Engineer: The target is a Roadblock/LAMTOR2 domain-containing protein: MEYERTNILDRIFSMSSAVRYAAIYRNGELTSRQRDNVGGASSSESDKYEELFVNPALLTLIRQRGNLDCGGAHSLVVRYGNFYQLVVDLPGGHVSVCFELGSNPLDYADAVRAIFDED

The starting nanobody, numbered sequentially along its chain, is: QVQLQESGGGVVGPGGSLRLACAFSGRTSDILIAAWFRQTPGEERDFVAAIKWSDGGTSYGDFVEGRFTITRDNAKNTVNLQMNFLKPEDTADYYCAALVKLGSEVSRLYWGQGTQVTVSS

Predicted structure:
């Protein structure tokens, strides 16, 4: 688990040059990385706020709705003004990946989840 | 690494006030964000308030409606929640939390044990 998350971040960033940020929040630990020199970058502190407070709340809502009669919840995509964010639900947390607007984050949702199915 | 101890909970009547405190001990130099959450039995924890350690910027849950104020005291390594105009729906266990930087890419969220606030009769 220690440097394993760093290897996972390496794999995520290798999926596409469009990846600008990735974070793994699991079991009370947040590991995150932003690509150098991205335009329109959010601050490191606001990104941490998002992973601790915003994304868990959104996932809780979609999980509750999905468990009712939609087969659960897998992921969500948010279009922000400067980038897309893919958030994939995981046992004990989530992973989030931000993509440049020229790409489609749904192309990567299954690949991101598959990285964590190896544990 | 970081221990959190809440205090200041208790019983008050509607419209009353309480001041919660959270004391940090251990490796406190790497705190990034401190926050308060609350929880009623059978429900998930609700976000109440947060404060950024670097610039003192604050945020609040919608239900706060200007009634609560989060403040910090770096010299005492504490975070406080002043709660005014309390309503029965504010009854909950209140938890403090701290996000602590452990490395260049790694942070961890630590929780206190909670303090009960009851607003009744």
């Amino acid at each position: 688990m220690e440097y394993e998350r760093t290897n996972i971040l390496d794999r995520i960033f290798s999926m596409s040059s469009a990846v600008r940020y990735a974070a793994i929040y699991r079991n009370g630990e947040l590991t995150s990385r932003q690509r150098d020199n991205v335009g329109g970058a959010s601050s490191s502190e606001s990104d941490k706020y998002e992973e601790l407070f915003v994304n868990p709340a959104l996932l809780t809502l979609i999980r509750q709705r999905g468990n009712l009669d939609c087969g659960g919840a897998h992921s969500l995509v948010v279009r922000y003004g400067n980038f897309y964010q893919l958030v994939v639900d995981l046992p004990g947390g989530h992973v989030s990946v931000c993509f440049e607007l020229g790409s489609n984050p749904l192309d990567y949702a299954d690949a991101v989840r598959a990285i964590f199915d190896e544990d | 690494q970081v221990q959190l101890q809440e205090s200041g909970g208790g019983v008050v009547g509607p419209g009353g006030s309480l001041r919660l405190a959270c004391a940090f001990s251990g490796r406190t130099s790497d705190i990034l964000i401190a926050a308060w959450f609350r929880q009623t039995p059978g429900e998930e924890r609700d976000f109440v308030a947060a404060i950024k350690w670097s610039d003192g910027g604050t945020s609040y849950g919608d239900f706060v409606e200007g009634r609560f104020t989060i403040t910090r005291d770096n010299a005492k390594n504490t975070v406080n929640l002043q709660m005014n105009f309390l309503k029965p729906e504010d009854t909950a266990d209140y938890y403090c939390a701290a996000l602590v930087k452990l490395g260049s890419e790694v942070s961890r969220l630590y929780w206190g044990q909670g303090t009960q606030v009851t607003v009744s009769s």

Analyst: The structures here are modelled, so every effect on binding is a prediction rather than a measurement.

Engineer: What does S107I do in the nanobody's CDR3?

Analyst: It is predicted to be deleterious. Ser107 shares a backbone hydrogen bond with the target's Leu30, whereas the variant cannot be placed reliably. Isoleucine has the same backbone groups, so its branched side chain may be hard to fit beside that target strand. The starting design remains the parent.

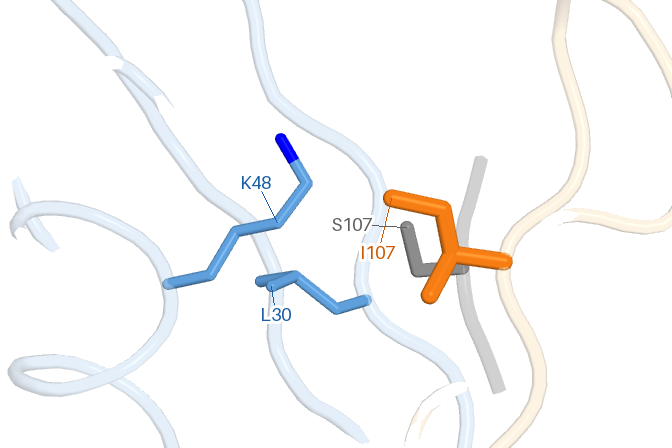
S107I laid onto the earlier design's pose near target Leu30 and Lys48, with the old side chain gray, the new one orange and target residues blue. Throughout, dashed lines are the polar contacts of just the one model drawn; some don't hold up in repeat predictions, and the text doesn't count them.

Engineer: And D55S, in CDR2?

Analyst: The modelled interface improves. Asp55 holds a negative charge close to the target's Glu45, while the uncharged serine only grazes that residue. Relief of repulsion is the likely reason, and this variant becomes the parent.

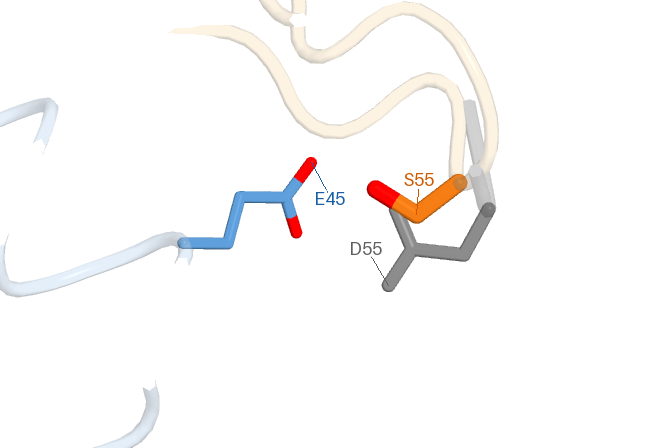
D55S beside the target's Glu45.

Engineer: How does L32D fare in CDR1?

Analyst: It is expected to reduce affinity sharply, so Leu32 stays. The leucine rests against the target's Lys48, and with aspartate no dependable binding arrangement emerges. A nearby lysine might seem to invite an acid, but much of its side chain is hydrocarbon, which probably suits leucine better.

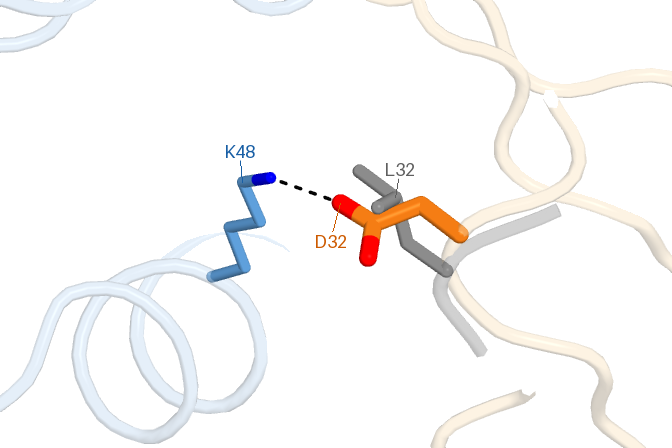
L32D with the target's Lys48.

Engineer: What about S54N in CDR2?

Analyst: That is predicted to be neutral. Ser54 makes only glancing contact with the target's Glu45, and Asn54 hydrogen-bonds to it through the backbone. The bond brings no clear advantage, and the parent is unchanged.

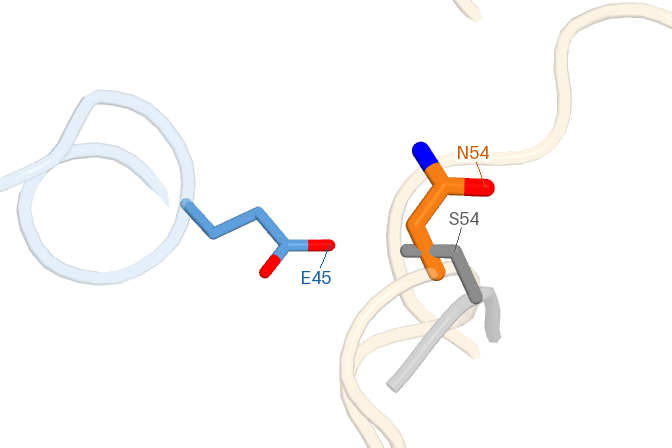
S54N next to the target's Glu45.

Engineer: What happens with L109W in CDR3?

Analyst: This variant is predicted to bind worse and is set aside. Leu109 lies against the target's Leu52 and forms a backbone hydrogen bond with its Gly28. With the much larger tryptophan, the nanobody's placement becomes uncertain, leaving no trustworthy contacts to explain the loss.

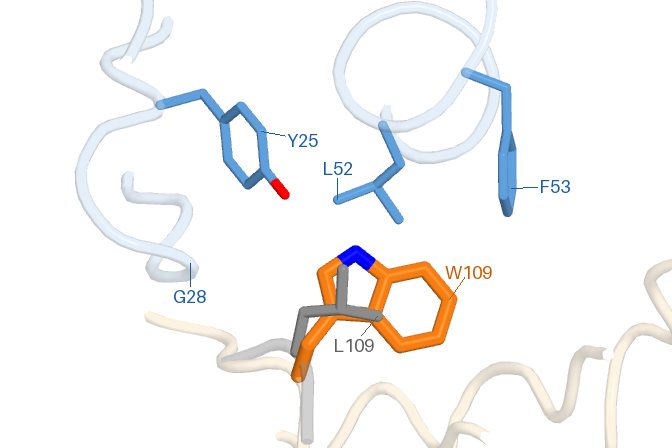
L109W among the target's Tyr25, Gly28, Leu52 and Phe53.

Engineer: Back in CDR2, how does S54A compare?

Analyst: It is predicted to be harmless, with no real gain. Where Ser54 just brushes the target's Glu45, alanine makes a backbone hydrogen bond, as asparagine does. With all three performing alike, this side chain seems to matter little. The parent keeps serine.

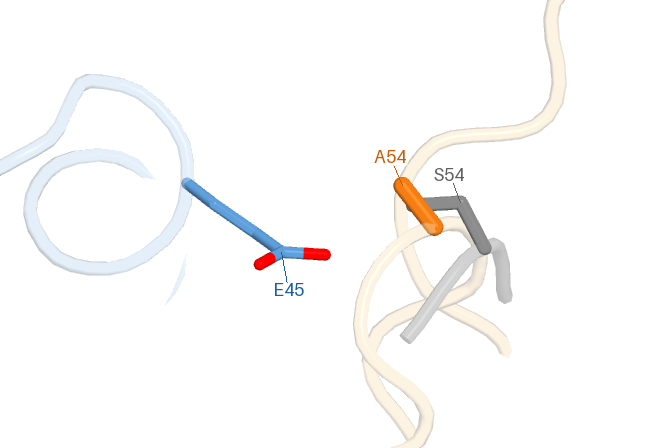
S54A alongside the target's Glu45.

Engineer: And R108K, in CDR3?

Analyst: Expected affinity is essentially unchanged, and Arg108 stays. Both arginine and lysine only skim the target's Gly28 and Glu29 here. Each keeps a positive charge near the glutamate, which may make them interchangeable.

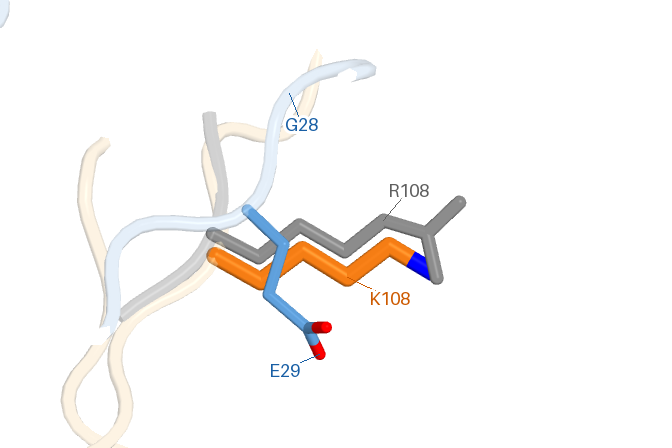
R108K near the target's Gly28 and Glu29.

Engineer: What comes of L99D, also in CDR3?

Analyst: It is predicted to be very harmful. Leu99 nestles against Lys48 and Leu52 on a target helix, and the aspartate variant has no convincing position on the target. A short, charged side chain probably serves this greasy surface poorly. The parent keeps leucine.

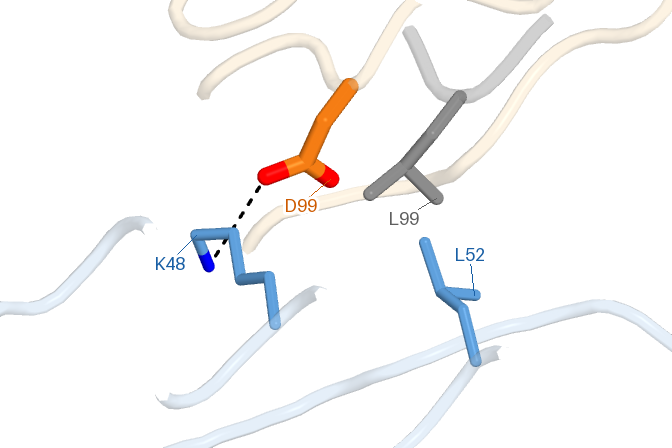
L99D with the target's Lys48 and Leu52.

Engineer: How about K52F in CDR2?

Analyst: This replacement is expected to enhance affinity, and it is carried forward. The nanobody's Lys52 leans on the target's Glu45, while phenylalanine reaches both Glu45 and Tyr49. Nearby, the nanobody's Ser55 gains a backbone hydrogen bond to Glu45. The ring's broader contact with the helix seems worth more than a positive charge beside the glutamate.

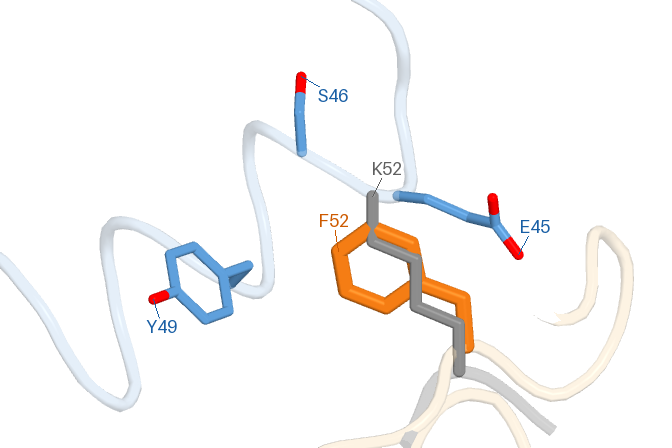
K52F beside the target's Glu45, Ser46 and Tyr49.

Engineer: What does L109W do on this parent?

Analyst: Here it is predicted to be beneficial, and it joins the parent. Like leucine, tryptophan contacts the target's Gly28 and Leu52 and keeps the backbone bond to Gly28. It also reaches the target's Phe53 and Tyr25, hydrogen-bonding to the latter. The nanobody's Phe52 now touches Phe53 too, while its Ile33, Ala35 and Phe37 lose that contact.

Only K52F separates this from the earlier L109W variant, so the outcome depends on that background. Perhaps Phe52 steadies an arrangement in which the large ring fits.

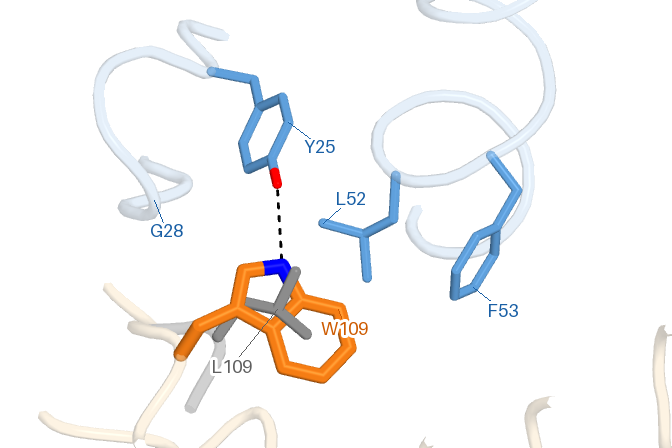
L109W with the target's Tyr25, Gly28, Leu52 and Phe53 around it.

Engineer: What is the effect of S55G in CDR2?

Analyst: The modelled interface deteriorates, so Ser55 stays. By now the serine hydrogen-bonds to the target's Glu45 through both backbone and side chain, whereas glycine makes no lasting contact. The nanobody's Phe52 also leaves the target's Phe53. Serine appears to offer more than the absence of aspartate's charge.

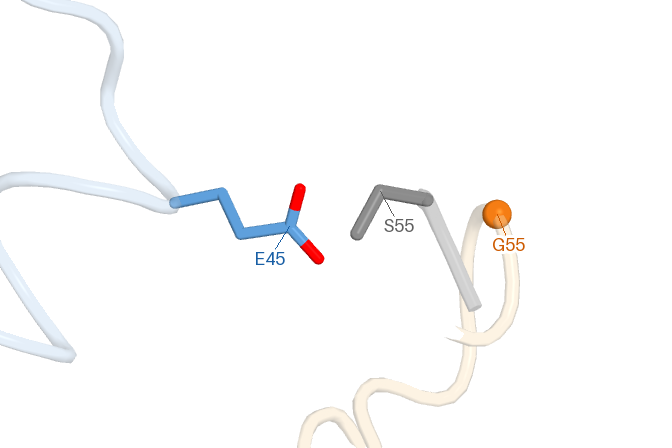
S55G near the target's Glu45.

Engineer: And L99V in CDR3?

Analyst: A large drop in affinity is predicted, and the replacement is discarded. The shorter valine still meets the target's Leu52 but no longer reaches Lys48. The nanobody's Ile33 and Ala35 gain contacts with that helix, but its Ser55 loses the backbone bond to Glu45 and its Trp109 the bond to Tyr25. Position 99 apparently needs reach as well as hydrophobicity.

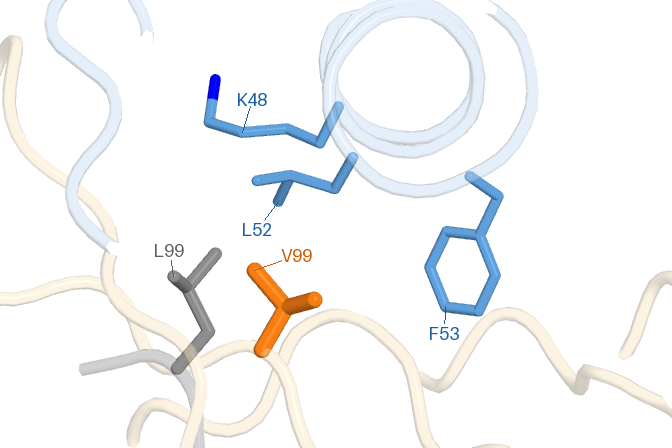
L99V with the target's Lys48, Leu52 and Phe53.

Engineer: How does S59V do in CDR2?

Analyst: The prediction is neutral, leaving the parent as it is. Serine and valine both sit against the target's Tyr49, so the hydroxyl seems dispensable. The nanobody's Phe52 loses touch with the target's Phe53 at no evident cost.

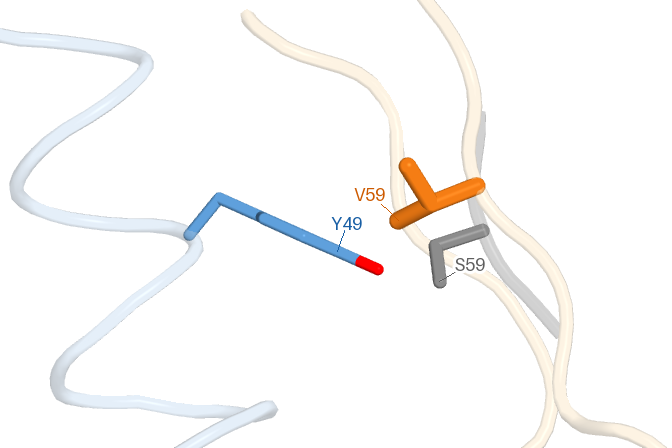
S59V beside the target's Tyr49.

Engineer: What about A50T in the same loop?

Analyst: It is predicted to be harmful, so Ala50 remains. Alanine touches the target's Phe53, and threonine adds Tyr49. The nanobody's Phe37 regains Phe53 and its Ser59 hydrogen-bonds to Tyr49, while its Phe52 parts from Phe53. These contacts do not explain the decline, though a larger, polar group may sit poorly against the aromatic rings.

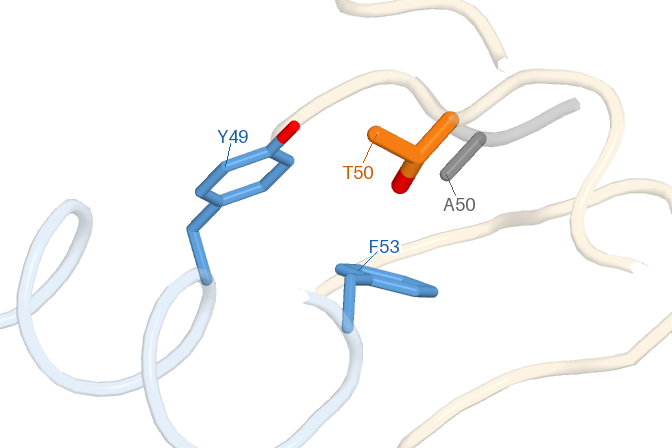
A50T next to the target's Tyr49 and Phe53.

Engineer: What does E105R do in CDR3?

Analyst: The variant is predicted to bind far worse and is dropped. Glu105 lies along the target's Arg33, forming a salt bridge with it and a backbone hydrogen bond with the target's Ser32. With arginine, no reliable complex emerges, plausibly because attraction turns into repulsion.

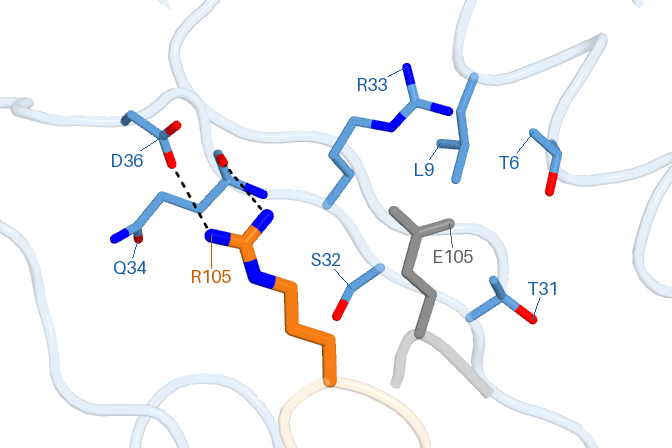
E105R with nearby target residues, including Thr31, Ser32 and Arg33.

Engineer: And W109S?

Analyst: That is predicted to be strongly deleterious, and Trp109 stays. Serine keeps the backbone bond to the target's Gly28 and adds a side-chain bond there, but gives up Tyr25, Leu52 and Phe53. The nanobody's Ile33, Ala35 and Phe37 return to Phe53 as its Phe52 leaves. None of this seems to replace the ring's broad coverage.

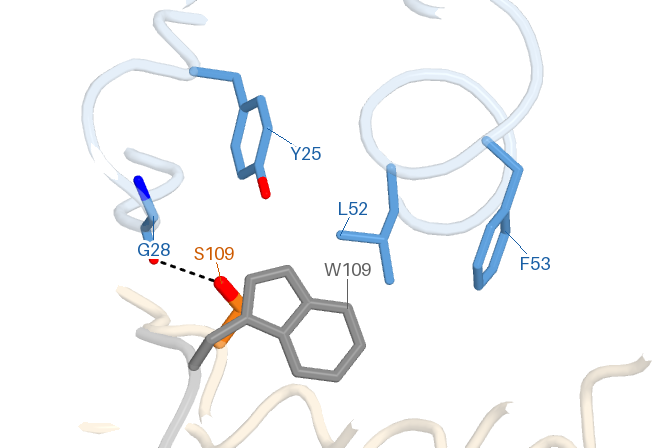
W109S among the target's Tyr25, Gly28, Leu52 and Phe53.

Engineer: How does L99F fare?

Analyst: It is predicted to be helpful and becomes part of the parent. Phenylalanine keeps leucine's contacts with the target's Lys48 and Leu52 and extends to Leu30 on a strand, although the nanobody's Phe52 lets go of the target's Phe53. Taken with aspartate and valine, this suggests a space best filled by a large nonpolar side chain.

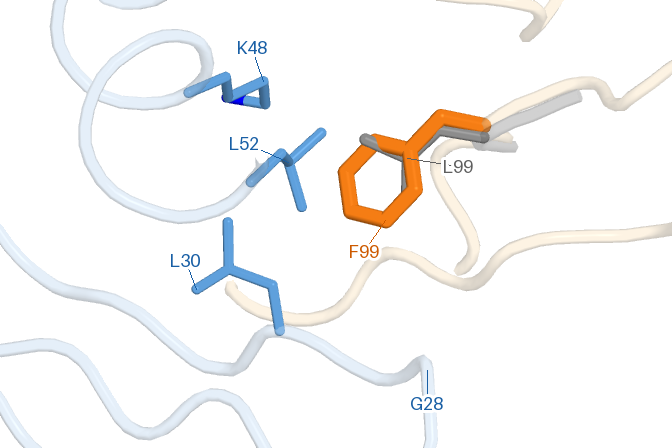
L99F with the target's Gly28, Leu30, Lys48 and Leu52.

Engineer: What about G103T in CDR3?

Analyst: Predicted binding is about the same, so it is not adopted. Neither glycine nor threonine engages the target consistently. The nanobody's Val106 picks up the target's Thr31, without apparent benefit.

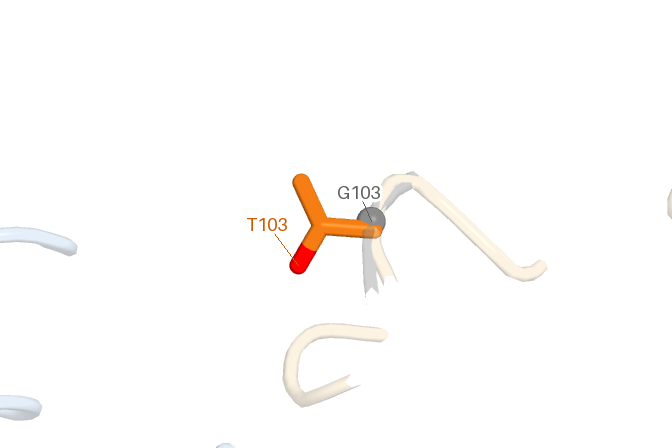
G103T, with no target residue close enough to be drawn.

Engineer: And K101R, in that loop too?

Analyst: It is predicted to be neutral, and Lys101 stays. Neither side chain holds a contact with the target, and the charge is preserved, so little seems to change.

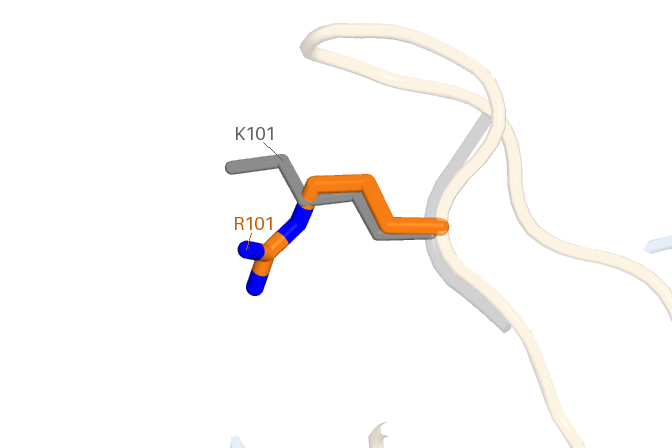
K101R, with no target residue near enough to show.

Engineer: Which design is best overall?

Analyst: The one carrying K52F/D55S/L99F/L109W. It is predicted to bind far better than the starting nanobody, and its interface is modelled with confidence.

Its sequence is: QVQLQESGGGVVGPGGSLRLACAFSGRTSDILIAAWFRQTPGEERDFVAAIFWSSGGTSYGDFVEGRFTITRDNAKNTVNLQMNFLKPEDTADYYCAAFVKLGSEVSRWYWGQGTQVTVSS

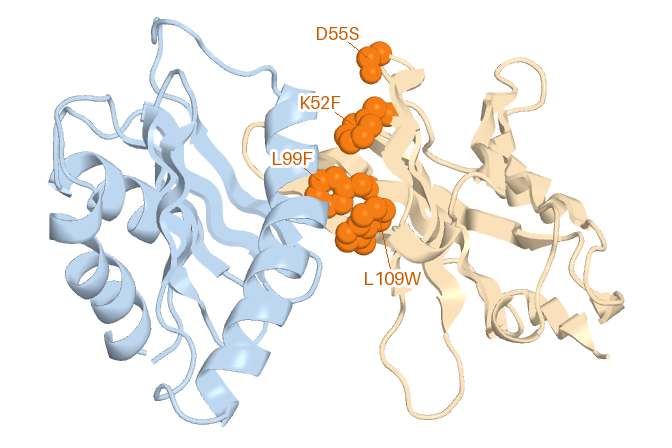
The whole final complex, with the target pale blue, the nanobody pale orange and side chains that differ from the start as orange spheres.

Engineer: So what does this target want from a binder?

Analyst: The predictions favor large aromatic side chains over its nonpolar surface. The nanobody's Phe52 covers the target's Glu45 and Tyr49, and its Phe99 spans Leu30, Lys48 and Leu52. Its Trp109 links the target's Tyr25 to Leu52 and Phe53, though tryptophan helps only once Phe52 is present. Around these, they favor Leu32 against the target's Lys48, a small Ala50 against its Phe53, and an uncharged hydrogen-bond donor, Ser55, beside its Glu45.

They also favor CDR3 pairing backbone to backbone with the target's Gly28, Leu30 and Ser32, with serine at nanobody position 107 and an acid at 105 facing the target's Arg33. The nanobody's Arg108 forms a salt bridge with the target's Glu29 in the final model, though lysine does about as well in an earlier parent. Nanobody positions 54, 59, 101 and 103 tolerate the replacements tried.

What the predictions disfavor in the nanobody is aspartate at 32 or 99, like charges facing the target's Glu45 or Arg33, glycine at 55, branched replacements at 50 or 107, and smaller side chains at 99 or 109.